Q: The target is oxidized purine nucleoside triphosphate hydrolase: MDADLLGPPAPEVPDSLPVRGHAPGSGARVQKARAERRIGDLGRGSPGAEPGSGDPWGTMGAARLYTLVLVLQSQRVLLGMKKRGFGAGRWNGFGGKVQDGETIEDGAKRELQEESGLTVEALHKVGHIVFEFVGEPELMDVHIFCTDSVQGTPVESDEMRPQWFQLDQIPFADMWPDDSYWFPLLLQKKKFHGYFKFQGPNTILDYTLREVDKV

The starting minibinder is: MPRASESTARRFLKILFRSEDVDYEEYYEEVMKAFRSTPITTSAEAFEFLEDIAEEILKRRRRR

Predicted structure:
């Protein structure tokens, strides 16, 4: 599919695109009440949520938090050629696992700096995609950010070789196949939620992708 | 064809409420009751269904 760019007309996503926005508002008051109740429950023993043992939906099939940052300017986007490990040989944005004790946005900034040498003051939430890989027990819970303003010059590392691409020359054939679905939304300044189920690195078995008002 | 797994649906529900800092356990039985009564066969259908329910639950909480 991906080596042959005649795979799906990449910008045409089945009925999930363009999606109507339907995630309004915030849950700030709700979040505070939930936090207080959860704190009280911790004092009485463990609830069954996310324990490594004694819970049938615990460690097996858990989700791991990841970040992805696209440095997107008016005429170009910065991508990195992944030199080793998961996704080696493909161009991608910059990101990785969120560490204990940092926020998702702080993890995104840290990974951008580690992988490209660039620093940023602000990132903007643009997408949220969940990935499932058949045979892998852990879901990838990926939070996608965008920025047009960075400090520094991109630096090649052992992990990544950064390169700017003109927006009409984005190398989709050498990227993960889901990028062909959501990059068009990103380039149109749209926000989105998605889910992609992969079998191996090249085959999308099932997916949904929606435009949303709030990530 | 088997229906989408309840285990998978629970994992999606956890993810969808994480960003709202809401205890998904409070809504688990309500959501799974609706999930069981709806003919859903794929993981993408499950995710989309749960996205809609989560949005509706969050809307109801903001009204109170």
């Amino acid at each position: 599919m991906d080596a042959d760019l005649l795979g799906p007309p990449a910008p045409e996503v089945p009925d999930s695109l363009p999606v109507r926005g339907h995630a309004p508002g915030s849950g700030a008051r709700v979040q505070k009440a939930r936090a207080e109740r959860r704190i009280g429950d911790l004092g009485r023993g463990s609830p069954g949520a996310e324990p490594g043992s004694g819970d049938p939906w615990g460690t097996m099939g858990a989700a791991r938090l990841y970040t992805l940052v696209l440095v997107l300017q008016s005429q170009r986007v910065l991508l990195g050629m992944k030199k080793r490990g998961f996704g080696a040989g493909r161009w991608n944005g910059f990101g990785g696992k969120v560490q204990d004790g940092e926020t998702i946005e702080d993890g995104a900034k840290r990974e951008l700096q580690e992988e490209s040498g660039l620093t940023v003051e602000a990132l903007h939430k643009v997408g949220h995609i969940v990935f499932e890989f058949v045979g892998e027990p852990e879901l990838m819970d990926v939070h996608i950010f965008c920025t047009d303003s960075v400090q520094g010059t991109p630096v090649e590392s052992d992990e990544m070789r950064p390169q700017w691409f003109q927006l009409d020359q984005i190398p989709f054939a050498d990227m993960w196949p889901d990028d062909s679905y959501w990059f068009p939304l990103l380039l149109q300044k749209k926000k989105f939620h998605g889910y992609f189920k992969f079998q191996g690195p090249n085959t999308i078995l099932d997916y949904t992708l929606r435009e949303v008002d709030k990530v | 064809m088997p229906r989408a797994s309840e285990s998978t649906a629970r994992r999606f529900l956890k993810i969808l409420f994480r960003s709202e800092d809401v205890d998904y356990e409070e809504y688990y039985e309500e959501v799974m009751k609706a999930f069981r009564s709806t003919p859903i066969t794929t993981s993408a259908e499950a995710f989309e269904f749960l996205e809609d329910i989560a949005e509706e639950i969050l809307k109801r909480r903001r009204r109170r």

A: All structures and all shifts in binding described here are computational predictions, with no measurement to confirm them.

Q: What does R64K do at the binder's C-terminal tip?

A: Predicted binding is essentially unchanged, so the starting design remains the reference. Neither arginine nor lysine makes steady contact with the target here, and both are positive, which may be why the swap matters little despite a shift in pose.

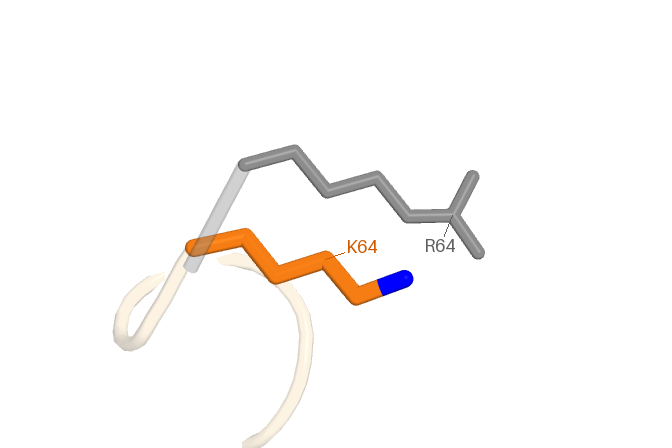
R64K, with the old side chain gray and the new one orange; target residues, blue in the close-ups, are too distant to appear here. Throughout, dashed lines are the polar contacts of just the one model drawn; the description keeps to bonds found in a majority of the models.

Q: What about I15L, in the binder's first helix?

A: Computed binding goes down sharply, and the change is dropped. I15 nestles against the target's A63, V130 and D141, whereas the mutant cannot be placed reliably. Leucine is just as large and similarly hydrophobic, so the site probably depends on the particular branching of isoleucine.

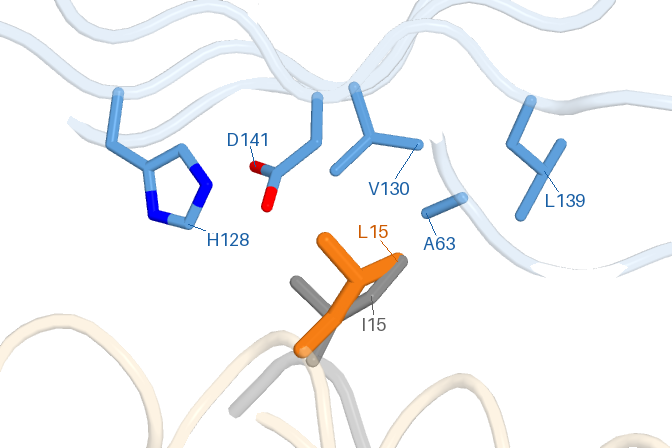
I15L among target residues A63, H128, V130, L139 and D141.

Q: How do A44W, E48Q and E51Y fare together in the third helix?

A: They are predicted to destabilize the complex severely, so the reference stays. Its small A44 fits against target Y195, D206 and Y207, E48 and E51 form salt bridges with target R210, and E51 hydrogen-bonds to target H193. The mutant has no dependable pose. Tryptophan may crowd the alanine site while the other changes remove charge pairing, but their effects cannot be separated.

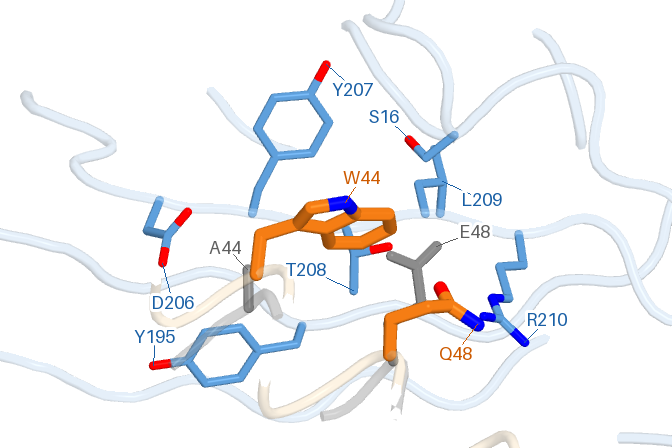
A44W and E48Q overlaid on the earlier pose, near target Y195, D206, Y207, T208 and R210.

Q: And R18F in the first helix, with E51Y and D52L in the third?

A: Predicted affinity decreases, and none is kept. F18 still touches target L65 and reaches R37, but loses arginine's salt bridge to D141. Y51 lies against target H193 and R210 without glutamate's hydrogen bond or salt bridge, and L52 only grazes R210, with which aspartate pairs. The less polar replacements apparently fail to repay those losses.

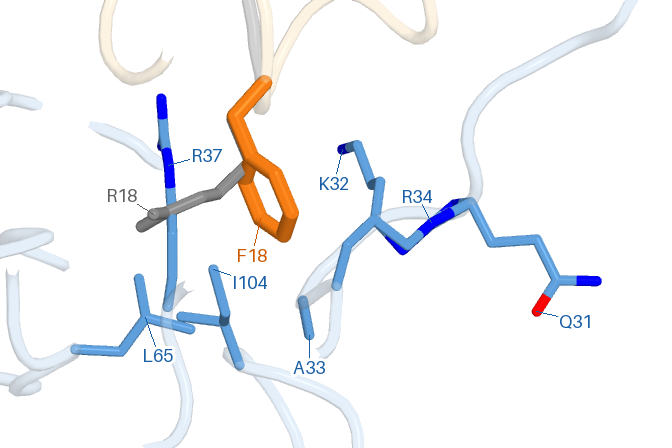
R18F in the new pose, with target residues including R34, R37, L65 and I104.

Q: What happens with S43N, at the start of the third helix?

A: Computed binding stays about level, leaving the reference as it is. Serine rests against target Y195. Asparagine keeps that contact and, in a shifted pose, adds hydrogen bonds to target E132 and Y195. New hydrogen bonds need not bring a net gain, since polar groups must give up water to form them.

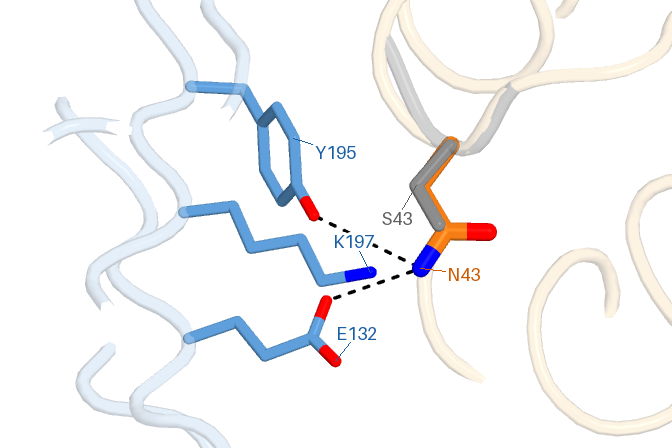
S43N in the new pose, beside target E132, Y195 and K197.

Q: What is the effect of F47L, one turn along that helix?

A: Predicted binding is greatly reduced, so phenylalanine stays. Its ring covers V130, G194 and Y195 on the target's strands, and with leucine no trustworthy pose emerges. A smaller, branched side chain probably cannot cover this surface as a broad, flat ring does.

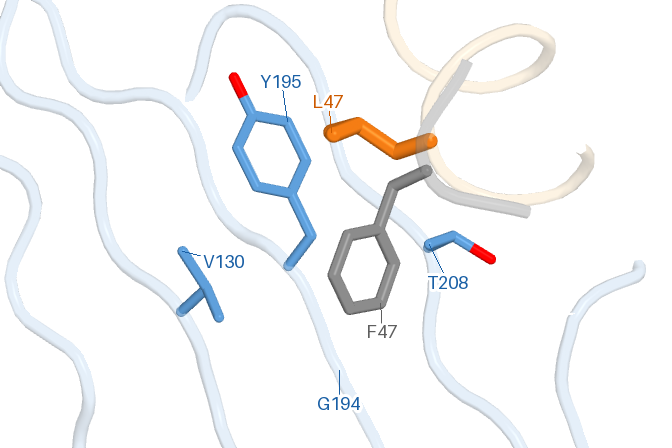
F47L overlaid on the earlier pose, with target V130, G194, Y195 and T208.

Q: How about I15K with D21R, in the loop after the first helix?

A: The pair is expected to reduce affinity and is set aside. Binder D21 has no steady target partner, while I15 sits against target A63, V130 and D141. Putting a charge in that partly hydrophobic site may be costly even with D141 nearby. However, the mutant's placement is uncertain, and D21R could contribute.

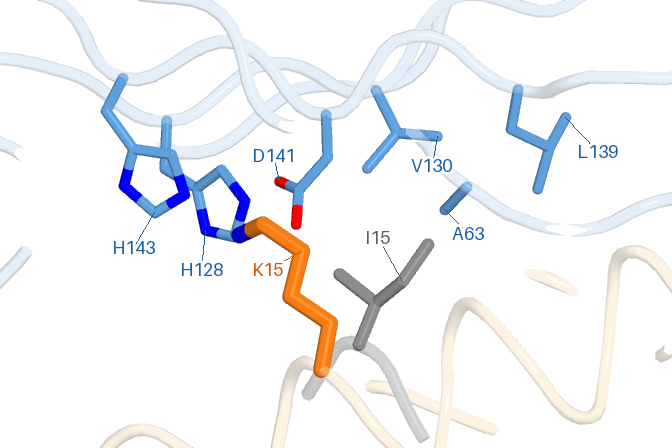
I15K overlaid on the earlier pose, among target A63, H128, V130, L139, D141 and H143.

Q: What does R10L do in the first helix?

A: Computed binding goes up, and this mutant becomes the reference. R10 leans on target W57, whereas L10 only brushes target M60. The pose moves, and binder Y24 also leaves W57. These contacts do not explain the gain, though they suggest that the lost W57 contacts are dispensable.

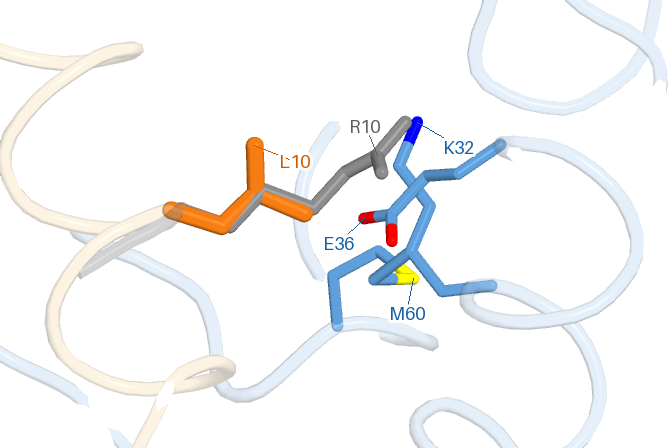
R10L in the new pose, near target K32, E36 and M60.

Q: What does S43N do with L10 in place?

A: Predicted affinity increases, so N43 joins L10 in the reference. Asparagine retains serine's contact with target Y195 and adds a hydrogen bond to E132, while binder A44 loses its backbone hydrogen bond to target D206 and its contact with Y207. The longer amide may help by reaching E132, but that bond also forms in the earlier, neutral mutant. Its value seems to depend on the rest of the binder and how it sits.

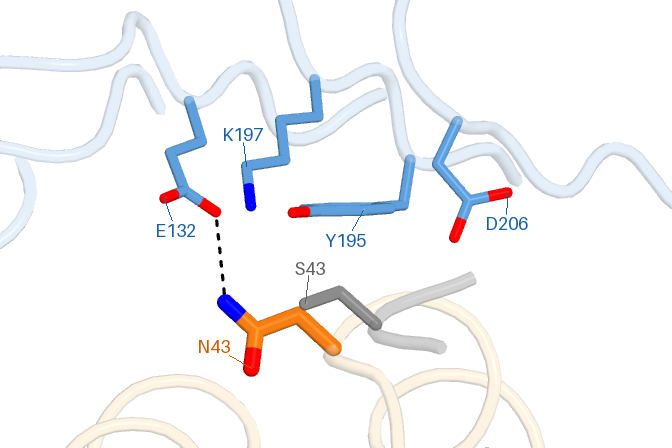
S43N with target E132, Y195, K197 and D206.

Q: What comes of S7R in the first helix plus E51S in the third?

A: Together they are predicted to stabilize the complex, and both are carried forward. R7 reaches target M60, where serine has no steady partner. S51 gives up the salt bridge to target R210 but hydrogen-bonds to both H193 and R210, the latter also through backbone.

As the pose shifts, binder F47 gains target H193 and T208, and A44 regains Y207. A shorter residue at 51 may let the helix settle closer, although neither change is examined alone.

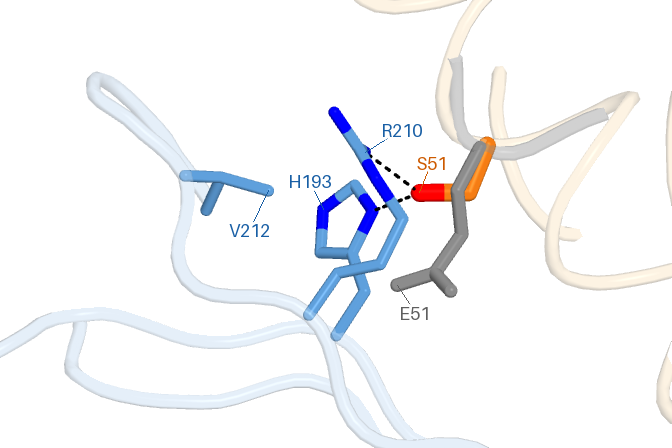
E51S in the new pose, beside target H193, R210 and V212.

Q: And R11Y in the first helix with F47Y in the third?

A: Computed binding falls steeply, and both are discarded. R11 hydrogen-bonds to the backbone of target P137 and touches L139, while Y11 instead meets A63 and hydrogen-bonds to D141. Y47 keeps target G194, Y195 and T208 but loses V130 and H193.

In the shifted pose, binder I15 also leaves target A63 and V130, and R18 leaves L65. Y11 may intrude on the isoleucine's site, or the hydroxyl of Y47 may suit the surface around V130 poorly.

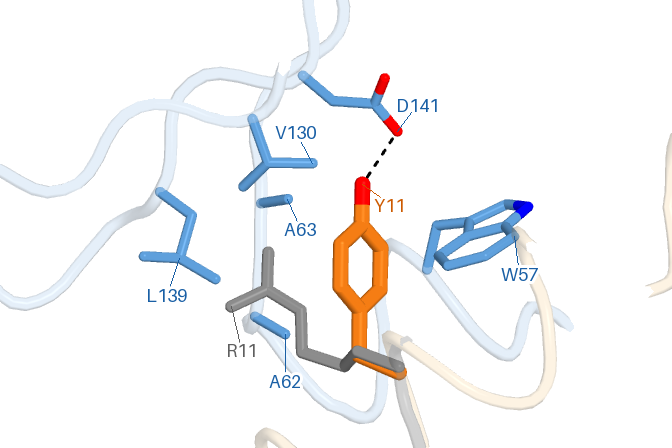
R11Y in the new pose, with target W57, A62, A63, V130, L139 and D141.

Q: What about L16F, E29D and D52K, one in each helix?

A: Predicted binding is improved, and all three enter the reference. F16 keeps leucine's contact with target H193 and extends to H128. Position 29 has no steady target contact either way. K52 still lies against target R210 but lacks aspartate's salt bridge, and binder F12 loses target L139 as the pose moves. An aromatic ring spanning both histidines is a plausible source of the gain, but the credit belongs to the set.

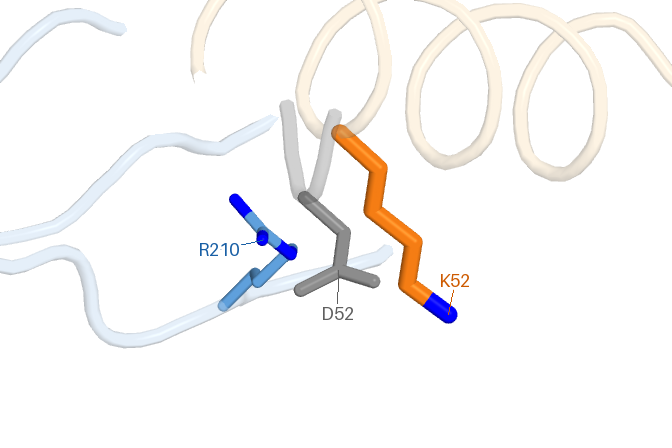
D52K next to target R210.

Q: How does the binder respond to I15V, Y28P and F47Q?

A: Predicted affinity decreases drastically, so the reference holds. Valine shortens the side chain facing target A63, V130 and D141. Glutamine replaces the ring spanning target V130, H193, G194, Y195 and T208 with a polar group. Binder Y28 has no steady partner, but proline could disrupt the second helix. Any of these might contribute, and there is no reliable pose to consult.

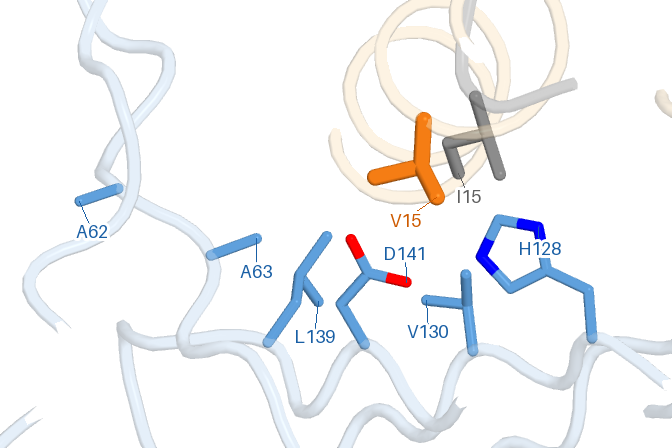
I15V among target A62, A63, H128, V130, L139 and D141.

Q: What of Y28L in the second helix with E48Q in the third?

A: This combination is expected to reduce affinity and is not adopted. Neither residue at 28 steadily touches the target, and both residues at 48 merely skim target T208 and R210. The pose shifts, but the contacts offer no clear explanation. Weaker attraction to R210 or altered packing within the binder is possible.

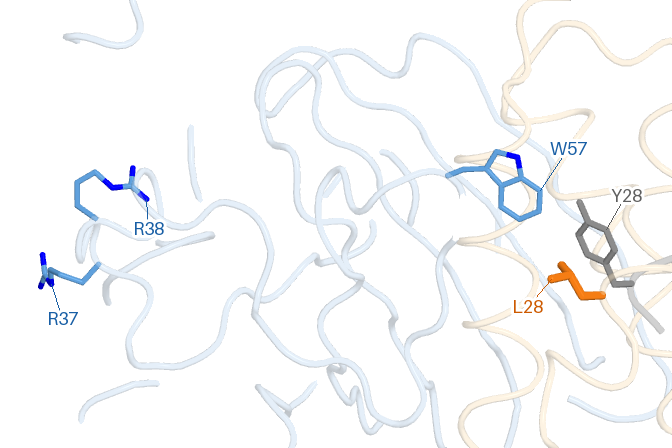
Y28L with target R37, R38 and W57.

Q: What do R18Y and S19D do at the end of the first helix?

A: Predicted binding is about the same, and the reference is retained. Y18 keeps target L65 and adds I104, but loses arginine's salt bridge to D141 and hydrogen bond to the A63 backbone. D19 meets target I104 more fully than serine does and forms a salt bridge with K125. The gains and losses may roughly cancel.

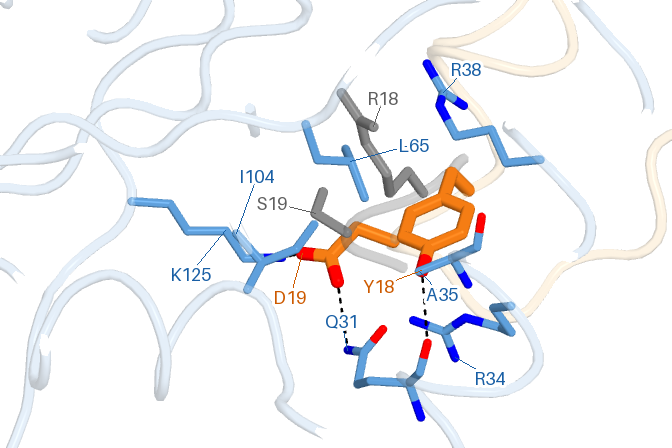
R18Y and S19D near target residues including L65, I104 and K125.

Q: And L10N and K14N in the first helix, combined with F47L?

A: They are predicted to destabilize the complex strongly, and none is retained. Binder positions 10 and 14 lack steady target contacts before and after. L47 holds target V130 and Y195 but loses H193, G194 and T208. That shrunken footprint fits the earlier result for F47L alone, though the asparagines may also weaken their helix.

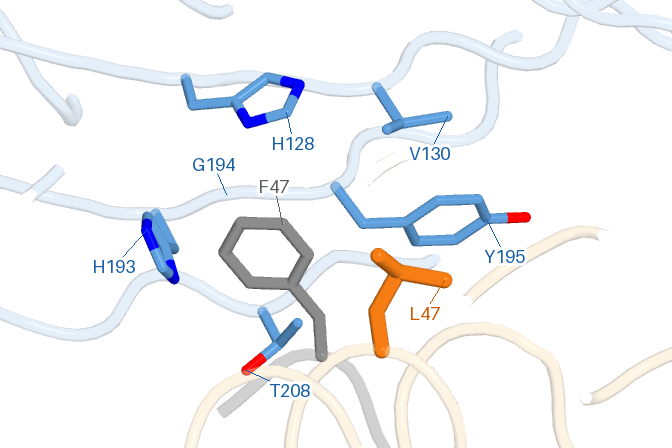
F47L with target H128, V130, H193, G194, Y195 and T208.

Q: Which design comes out best overall?

A: The one carrying S7R, R10L, L16F, E29D, S43N, E51S and D52K, with a confidently modelled interface and predicted binding far above the start: MPRASERTALRFLKIFFRSEDVDYEEYYDEVMKAFRSTPITTNAEAFEFLSKIAEEILKRRRRR

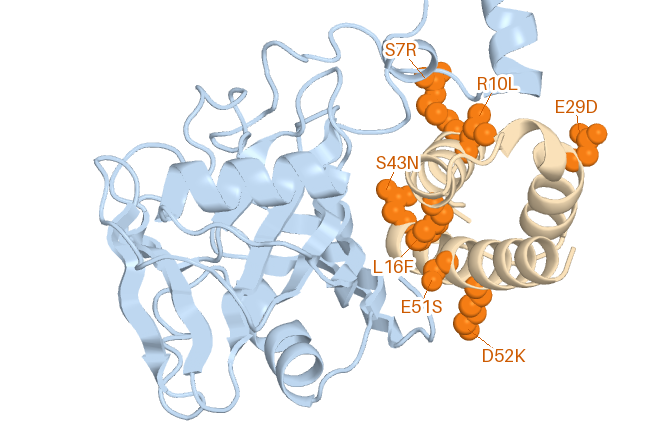
The final complex, with the target pale blue, the binder pale orange and side chains that differ from the start as orange spheres.

Q: What does this target want from a binder?

A: The predictions favor a closely fitted hydrophobic center from the first and third helices: isoleucine at 15 against target A63, V130 and D141, and phenylalanine at 47 across V130, H193, G194, Y195 and T208. Binder F12 and a small A44 adjoin target Y195, and F16, favored within a group, spans target H128 and H193.

Around that center they favor polar partners: R11 at the target's P137 backbone, N43 at target E132 in a suitable background, and a small S51, introduced with R7, at target H193 and R210. Binder R18 pairs with target D141, though Y18 with D19 does about as well. Leucine is preferred to arginine at 10, for unclear reasons.

They argue most directly against leucine at 15 or 47. Other replacements there, bulky aromatics at 11, 44 or 51, glutamine at 48 and loss of Y28 also warrant caution, although that evidence comes only from combined changes.